# Antibody Fv variants against a Burkholderiales copper chaperone

The target was a copper chaperone from Burkholderiales.

Target sequence: MNTEHTFQVPDLSCGHCVASVTKALAPLGAQVQADPTTKQVRVSAPESVGRDRLVQALQAAGYPPAEG

Starting Fv: VH: QVQLPESGPRLVKPSETLSLTCSVSGESINNENRAWTWIRQHPGKGLEWIGNIFQSGNTFYSPSLKTRLTISIDTSKNQFYLRLNSATAADTAVYYCARISYDYYSGRNLVFYMDVWGQGTTVTVSS VL: DIVMTQSPLSLPVTPGEPASISCRSSQSVVDPNGNNYLDWYLQKPGQSPQLLIYLASNRFSGVPDRFSGSGSGTYFTLKISRVEAEDVGVYYCMQDLVVPDTFGQGTKVEIK

Backbone model:
Amino acid sequence: MNTEHTFQVPDLSCGHCVASVTKALAPLGAQVQADPTTKQVRVSAPESVGRDRLVQALQAAGYPPAEG
Amino acid sequence: QVQLPESGPRLVKPSETLSLTCSVSGESINNENRAWTWIRQHPGKGLEWIGNIFQSGNTFYSPSLKTRLTISIDTSKNQFYLRLNSATAADTAVYYCARISYDYYSGRNLVFYMDVWGQGTTVTVSS
Amino acid sequence: DIVMTQSPLSLPVTPGEPASISCRSSQSVVDPNGNNYLDWYLQKPGQSPQLLIYLASNRFSGVPDRFSGSGSGTYFTLKISRVEAEDVGVYYCMQDLVVPDTFGQGTKVEIK
Repeated sequence: MNTEHTFQVPDLSCGHCVASVTKALAPLGAQVQADPTTKQVRVSAPESVGRDRLVQALQAAGYPPAEG
Repeated sequence: QVQLPESGPRLVKPSETLSLTCSVSGESINNENRAWTWIRQHPGKGLEWIGNIFQSGNTFYSPSLKTRLTISIDTSKNQFYLRLNSATAADTAVYYCARISYDYYSGRNLVFYMDVWGQGTTVTVSS
Repeated sequence: DIVMTQSPLSLPVTPGEPASISCRSSQSVVDPNGNNYLDWYLQKPGQSPQLLIYLASNRFSGVPDRFSGSGSGTYFTLKISRVEAEDVGVYYCMQDLVVPDTFGQGTKVEIK
């Protein structure tokens, strides 16, 4: 069972950035829809994967989400 | 200690499907800190990445192969698989499976690398 | 696709002397945190590839300290301070920042 998360990622600027974010979240079982124009990242991840874990992975990849 | 033996037919006829199995021993394939990878090496040539699969079933495929390529995983058998449809002589190669280890533990940097490789299996596509 | 270009493609060496291999990427392999997603592998004769260096400069567990990696952005170097006979084989650089993951052509190191 998957939970949806939405993040604003200010450093998301290009198609390679989208691929990098997708690669970073893939081990967590996440499916990612990212738009470098709006900087929005939508993540569908298993219920067992908490939002904090997704934030940690985004930060580790160099794409920290904005607060709020 | 972790081992990734490849297995499957050594000879494949043109137009048929190339099918290989990687059997993971020494750890569970159902591990969110891993990706499971296929690499090939054509005769006398360098290494070519084919694709990865995660325990979730998520995949990344080489764009040059993706129309013919399926990678699948069976966590209950601790195995992952390669299927390459419509084989041609150009698919003749040594095929390796490999483990990618992901490390988020520092919280500062994402680290990943292919740290365990199988011994390789030669597949020949010929009449 | 990011093209990885190695130089030289063939490197005859004398045991005990240094060796240096370069790798150039057609695009930057650096993430926003400054990490260079550039790995080095060695394939010894008749063997599977083995990891030597990850993130451009980190030696993998068990790799002798005579191996060192350096560089950033699009230009990287693997150095062997004192080549030993067991170091012969084909060395590959690889980037894994961008799909598809891509390897250099390989550098064959052999004893002359």

All structures and outcomes described here were computed, and none was confirmed by experiment.

## CDR-H2

The first design changed F to L at position H:60 (H: and L: mark the heavy and light chains, each numbered sequentially; target residues have no prefix). The phenylalanine had rested against T22, K23 and A26. Predicted affinity stayed about the same, and the starting Fv remained the parent. Leucine still reached K23 and A26 but not T22, while contacts elsewhere were both gained and lost. A smaller hydrophobic side chain appeared sufficient here.

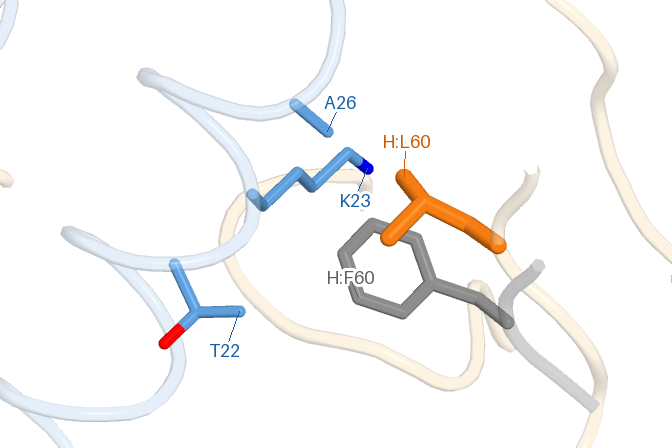
F to L at position H:60 beside T22, K23 and A26, with the old side chain gray, the new one orange and target residues blue. Here and below, any dashes link polar atoms that lie close in one sampled model; the discussion ignores those that don't recur across predictions.

The change of Q to S at position H:55 replaced a glutamine that hydrogen-bonded to the P27 backbone. The design ranked level with the parent and was not kept. Serine made no lasting contact with the target, suggesting that this bond contributed little.

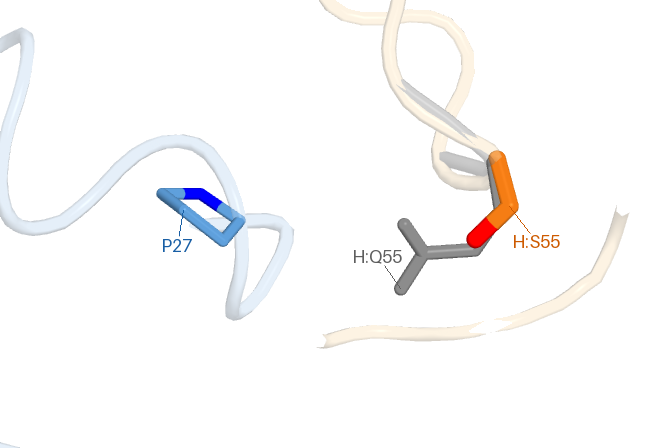
Q to S at position H:55, shown with target P27.

## CDR-L1 and CDR-L3

Next came D to N at position L:31, where the aspartate had only grazed A61. Predicted affinity rose, and this design became the parent. Asparagine formed a hydrogen bond to the A61 backbone. Its amide can donate a hydrogen to a carbonyl oxygen, as a charged aspartate cannot, which probably explained the gain.

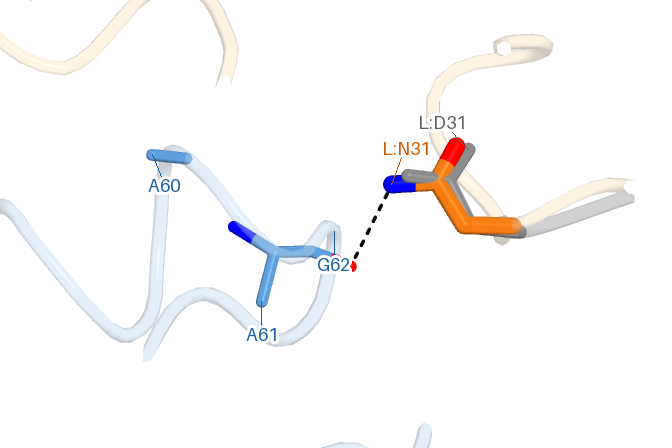
D to N at position L:31, shown with target A60, A61 and G62.

The change of D to Y at position L:96 altered a residue whose backbone hydrogen-bonded to K23. This design ranked far worse and was discarded. No reliable binding arrangement was predicted, leaving the cause uncertain. The large ring may have crowded the loop, or the negative charge may have been needed near the lysine.

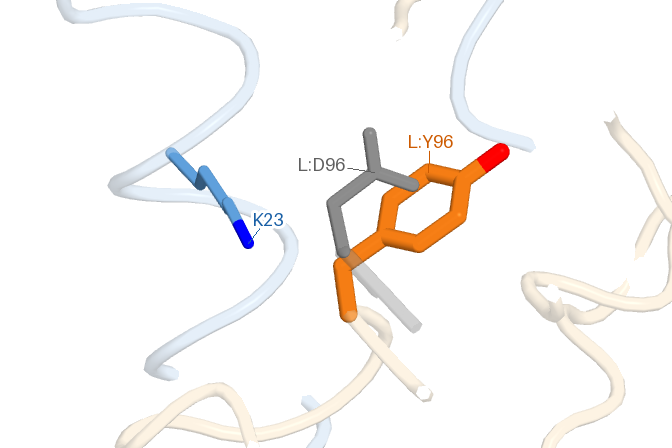
D to Y at position L:96, shown with target K23.

Another design carried N to F at position L:33. The asparagine had hydrogen-bonded to the backbones of Q59 and A60 and lain against G62. Little difference in affinity was predicted, so the parent was retained. Phenylalanine lost both bonds but contacted G62 and P64, and L:P32 reached D11. The added packing may have offset the lost polar contacts.

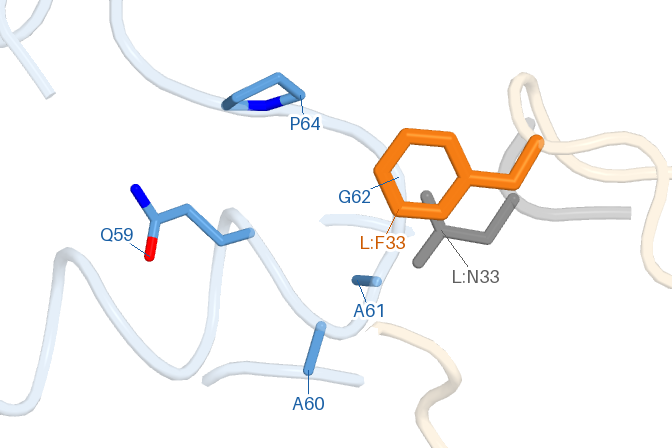
N to F at position L:33, shown with target Q59, A60, A61, G62 and P64.

## Contacts along target S20 to P27

The change of F to I at position H:54 removed a ring that lay against A26 and P27. Predicted affinity fell sharply, and the change was dropped. The complex could not be modelled with confidence. Aromatic rings stack well on proline, and a branched isoleucine plausibly could not supply the same flat surface.

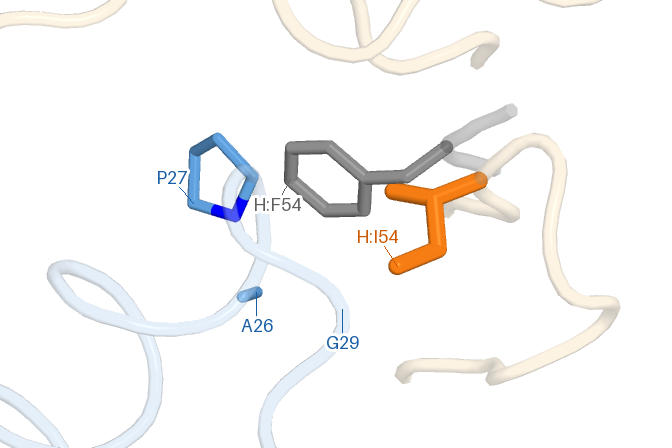
F to I at position H:54, shown with target A26, P27 and G29.

With L to I at position L:97, the residue replaced had only brushed S20 and K23. The ranking was essentially unchanged, and leucine stayed. The isoleucine backbone hydrogen-bonded to S20, but this extra bond brought no evident advantage.

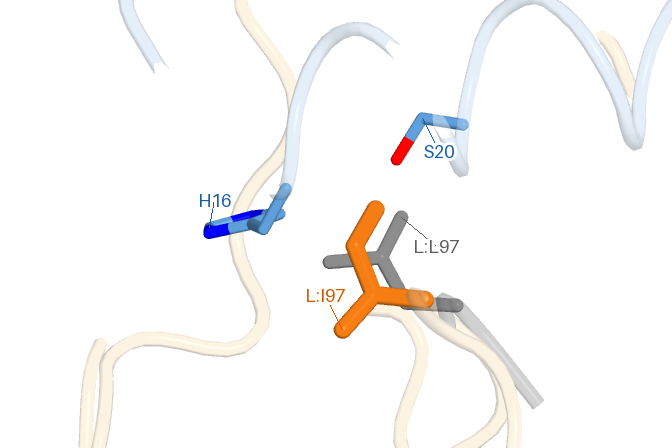
L to I at position L:97, shown with target H16 and S20.

## CDR-H1 and the other loops facing S20 to G29

The next change was E to Y at position H:32, where glutamate formed a salt bridge with R53. It was expected to enhance affinity and joined L:N31 in the new parent. Tyrosine settled against L28 and G29, H:N33 gained a main-chain hydrogen bond with P27, and H:Y104 reached L28. Meanwhile, H:F60 exchanged A26 for A19, H:N58 lost a hydrogen bond to A26, and H:F112 left K23. Closer contact with the P27 to G29 loop probably outweighed the salt bridge, an interaction often worth little when exposed to water.

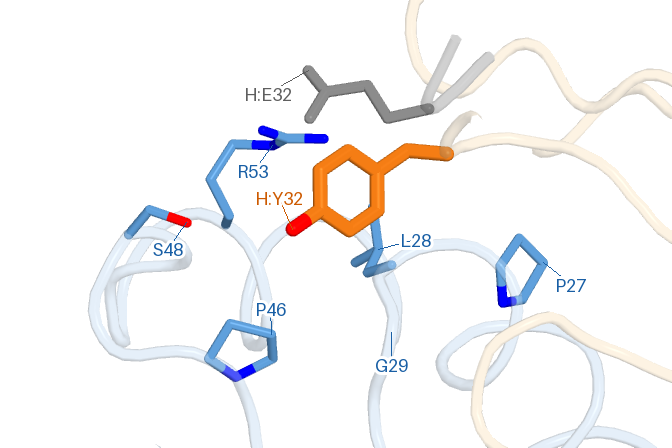
E to Y at position H:32, shown with target P27, L28, G29, P46, S48 and R53.

The adjacent change, N to L at position H:33, replaced the residue making that main-chain bond to P27. The design ranked far below its parent and was rejected. Leucine had no consistent target contact, and H:Y32, H:F60 and H:Y104 lost packing with G29, A19 and A24, respectively, although some earlier contacts returned. The asparagine side chain may have held the loop in the shape its backbone bond required.

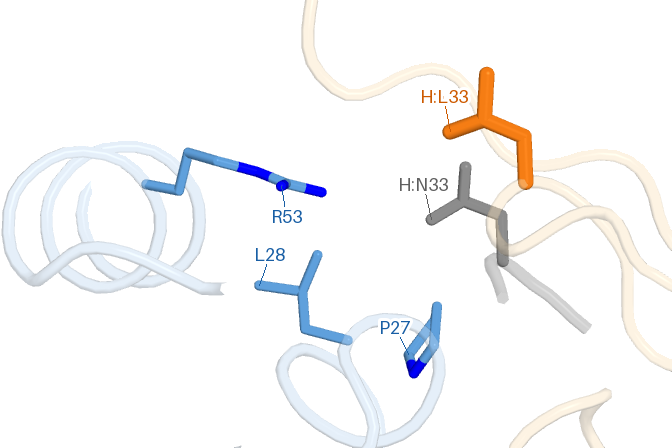
N to L at position H:33, shown with target P27, L28 and R53.

The change of L to H at position L:97 revisited the leucine in marginal contact with S20 and K23. A large fall in predicted affinity followed, and the parent stood. Histidine only skimmed S20, while the heavy chain lost the same packing as in the preceding design and a few other contacts formed. Local contacts did not explain the size of the effect. Since isoleucine had been tolerated, an aliphatic side chain may have been needed to support CDR-L3.

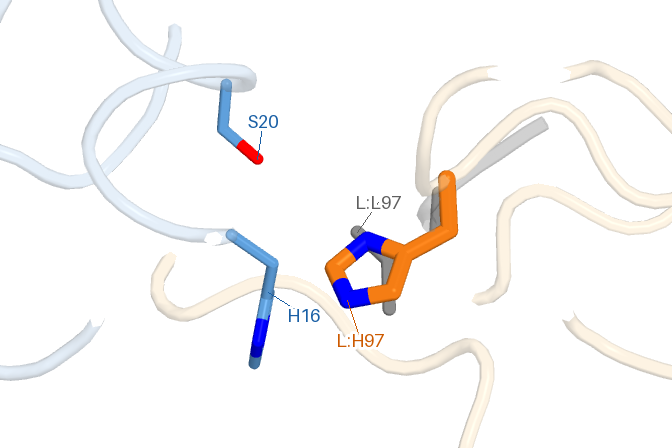
L to H at position L:97, shown with target H16 and S20.

In CDR-H3, Y to D at position H:104 replaced a tyrosine that hydrogen-bonded to the A24 backbone and nestled among A24, L28 and A57. The change was expected to reduce affinity greatly and was not adopted. The Fv could not be placed reliably on the target. A short, charged aspartate probably could neither cover this nonpolar patch nor reach the backbone.

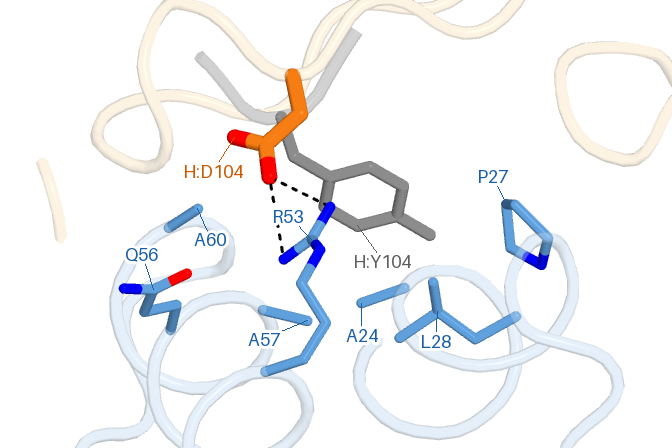
Y to D at position H:104, shown with target residues including A24, L28, A57 and A60.

The change of N to F at position H:33 again replaced the asparagine whose backbone bonded to P27. This design ranked far worse, so asparagine was retained. The ring made only glancing contact with R53, and the P27 bond disappeared along with heavy-chain packing against A19, L28 and G29. New hydrogen bonds from H:N58 to A30 and Q31 did not compensate. As with leucine, a bulkier hydrophobic residue seemed to disturb the loop.

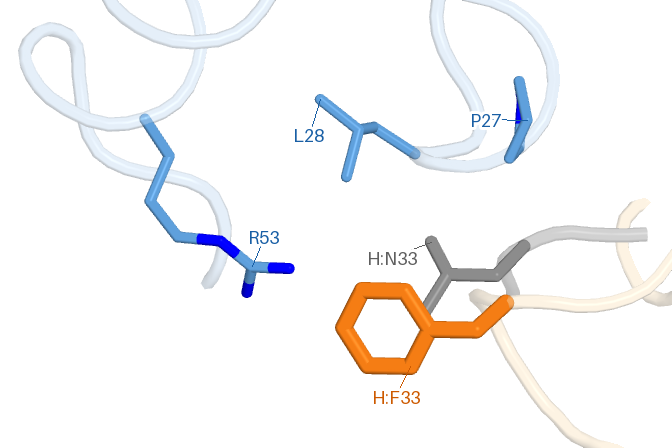
N to F at position H:33, shown with target P27, L28 and R53.

## The tips of CDR-H3 and CDR-L3

The change of S to G at position H:106 involved a serine with no persistent target contact. The design ranked better and became the parent. Glycine itself scarcely met Q56, but neighboring H:G107 gained a main-chain hydrogen bond with A60, and H:Y104 also reached A60, although H:Y32 lost G29. Glycine's small size and backbone freedom probably let the loop sit closer to the helix.

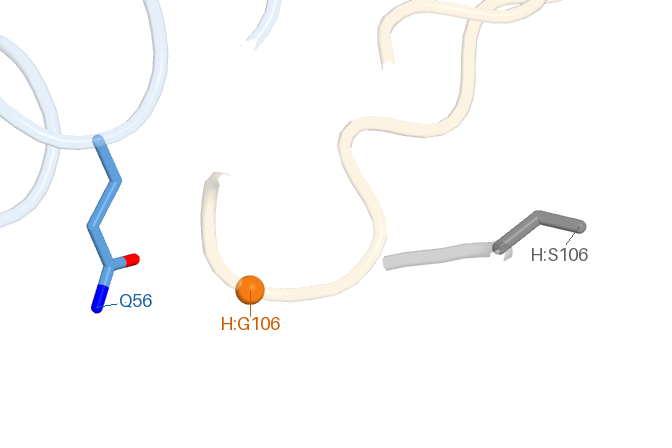
S to G at position H:106, shown with target Q56 and the old binder superimposed on the new pose.

Next was V to D at position L:98, where valine leaned against target H16. Predicted affinity held steady, and the change was not carried forward. Aspartate kept the histidine contact, suggesting a site that tolerated either polarity.

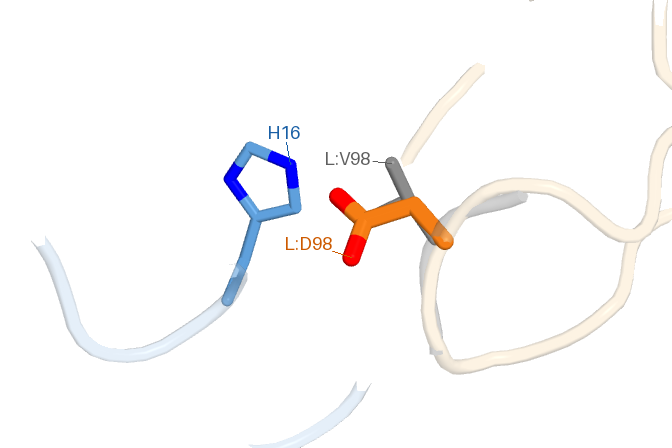
V to D at position L:98, shown with target H16.

The change of V to L at position L:99 lengthened a side chain that had made only slight contact with K23. Predicted affinity fell steeply, and valine was kept. Leucine pressed against K23, but the Fv shifted, losing the H:N33 bond to P27 and the H:S56 contacts with G29 and Q31. The extra bulk may have levered the heavy chain away from these residues.

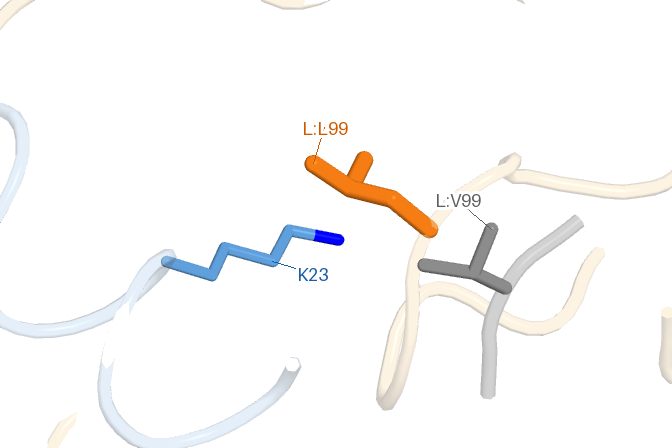
V to L at position L:99, shown with target K23.

## The whole interface

The best design combined D to N at position L:31, E to Y at position H:32 and S to G at position H:106. It ranked far better than the starting Fv, and its interface was predicted with confidence.

Best design: VH: QVQLPESGPRLVKPSETLSLTCSVSGESINNYNRAWTWIRQHPGKGLEWIGNIFQSGNTFYSPSLKTRLTISIDTSKNQFYLRLNSATAADTAVYYCARISYDYYGGRNLVFYMDVWGQGTTVTVSS VL: DIVMTQSPLSLPVTPGEPASISCRSSQSVVNPNGNNYLDWYLQKPGQSPQLLIYLASNRFSGVPDRFSGSGSGTYFTLKISRVEAEDVGVYYCMQDLVVPDTFGQGTKVEIK

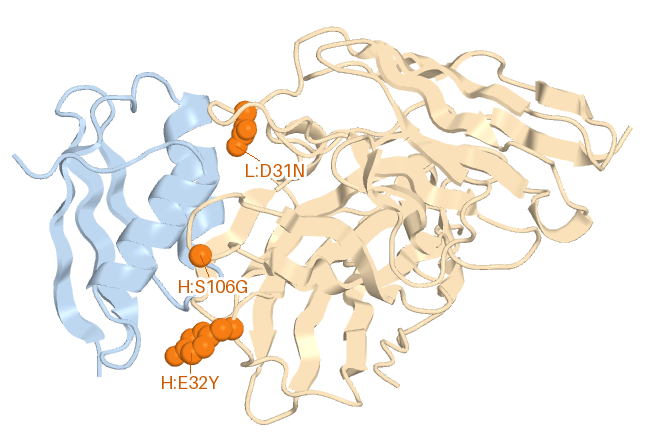
The final complex, with the target pale blue, the binder pale orange and side chains that differ from the start as orange spheres.

The predictions favored a binder that covered the target's nonpolar surface and hydrogen-bonded to its exposed backbone. From A24 to L28, this meant aromatic side chains: H:F54 against A26 and P27, H:Y32 against L28, and H:Y104 bridging to A57 and A60. Around A60 and A61, it meant a hydrogen-bond donor at L:31 and glycine at H:106, alongside main-chain bonds from H:G107 and H:L110. Target K23 was held by the L:D96 backbone and a salt bridge from L:D101, although L:D101 was never varied.

The predictions also favored keeping residues that seemed to shape or position the loops: asparagine at H:33, leucine or isoleucine at L:97, and compact valine at L:99. Positions H:55, H:60, L:33 and L:98 each tolerated the one alternative tried. The changes to avoid, on this computed evidence, were removing the rings at H:54 or H:104, placing large hydrophobic residues at H:33, and introducing rings or extra bulk at L:96, L:97 or L:99 beside K23.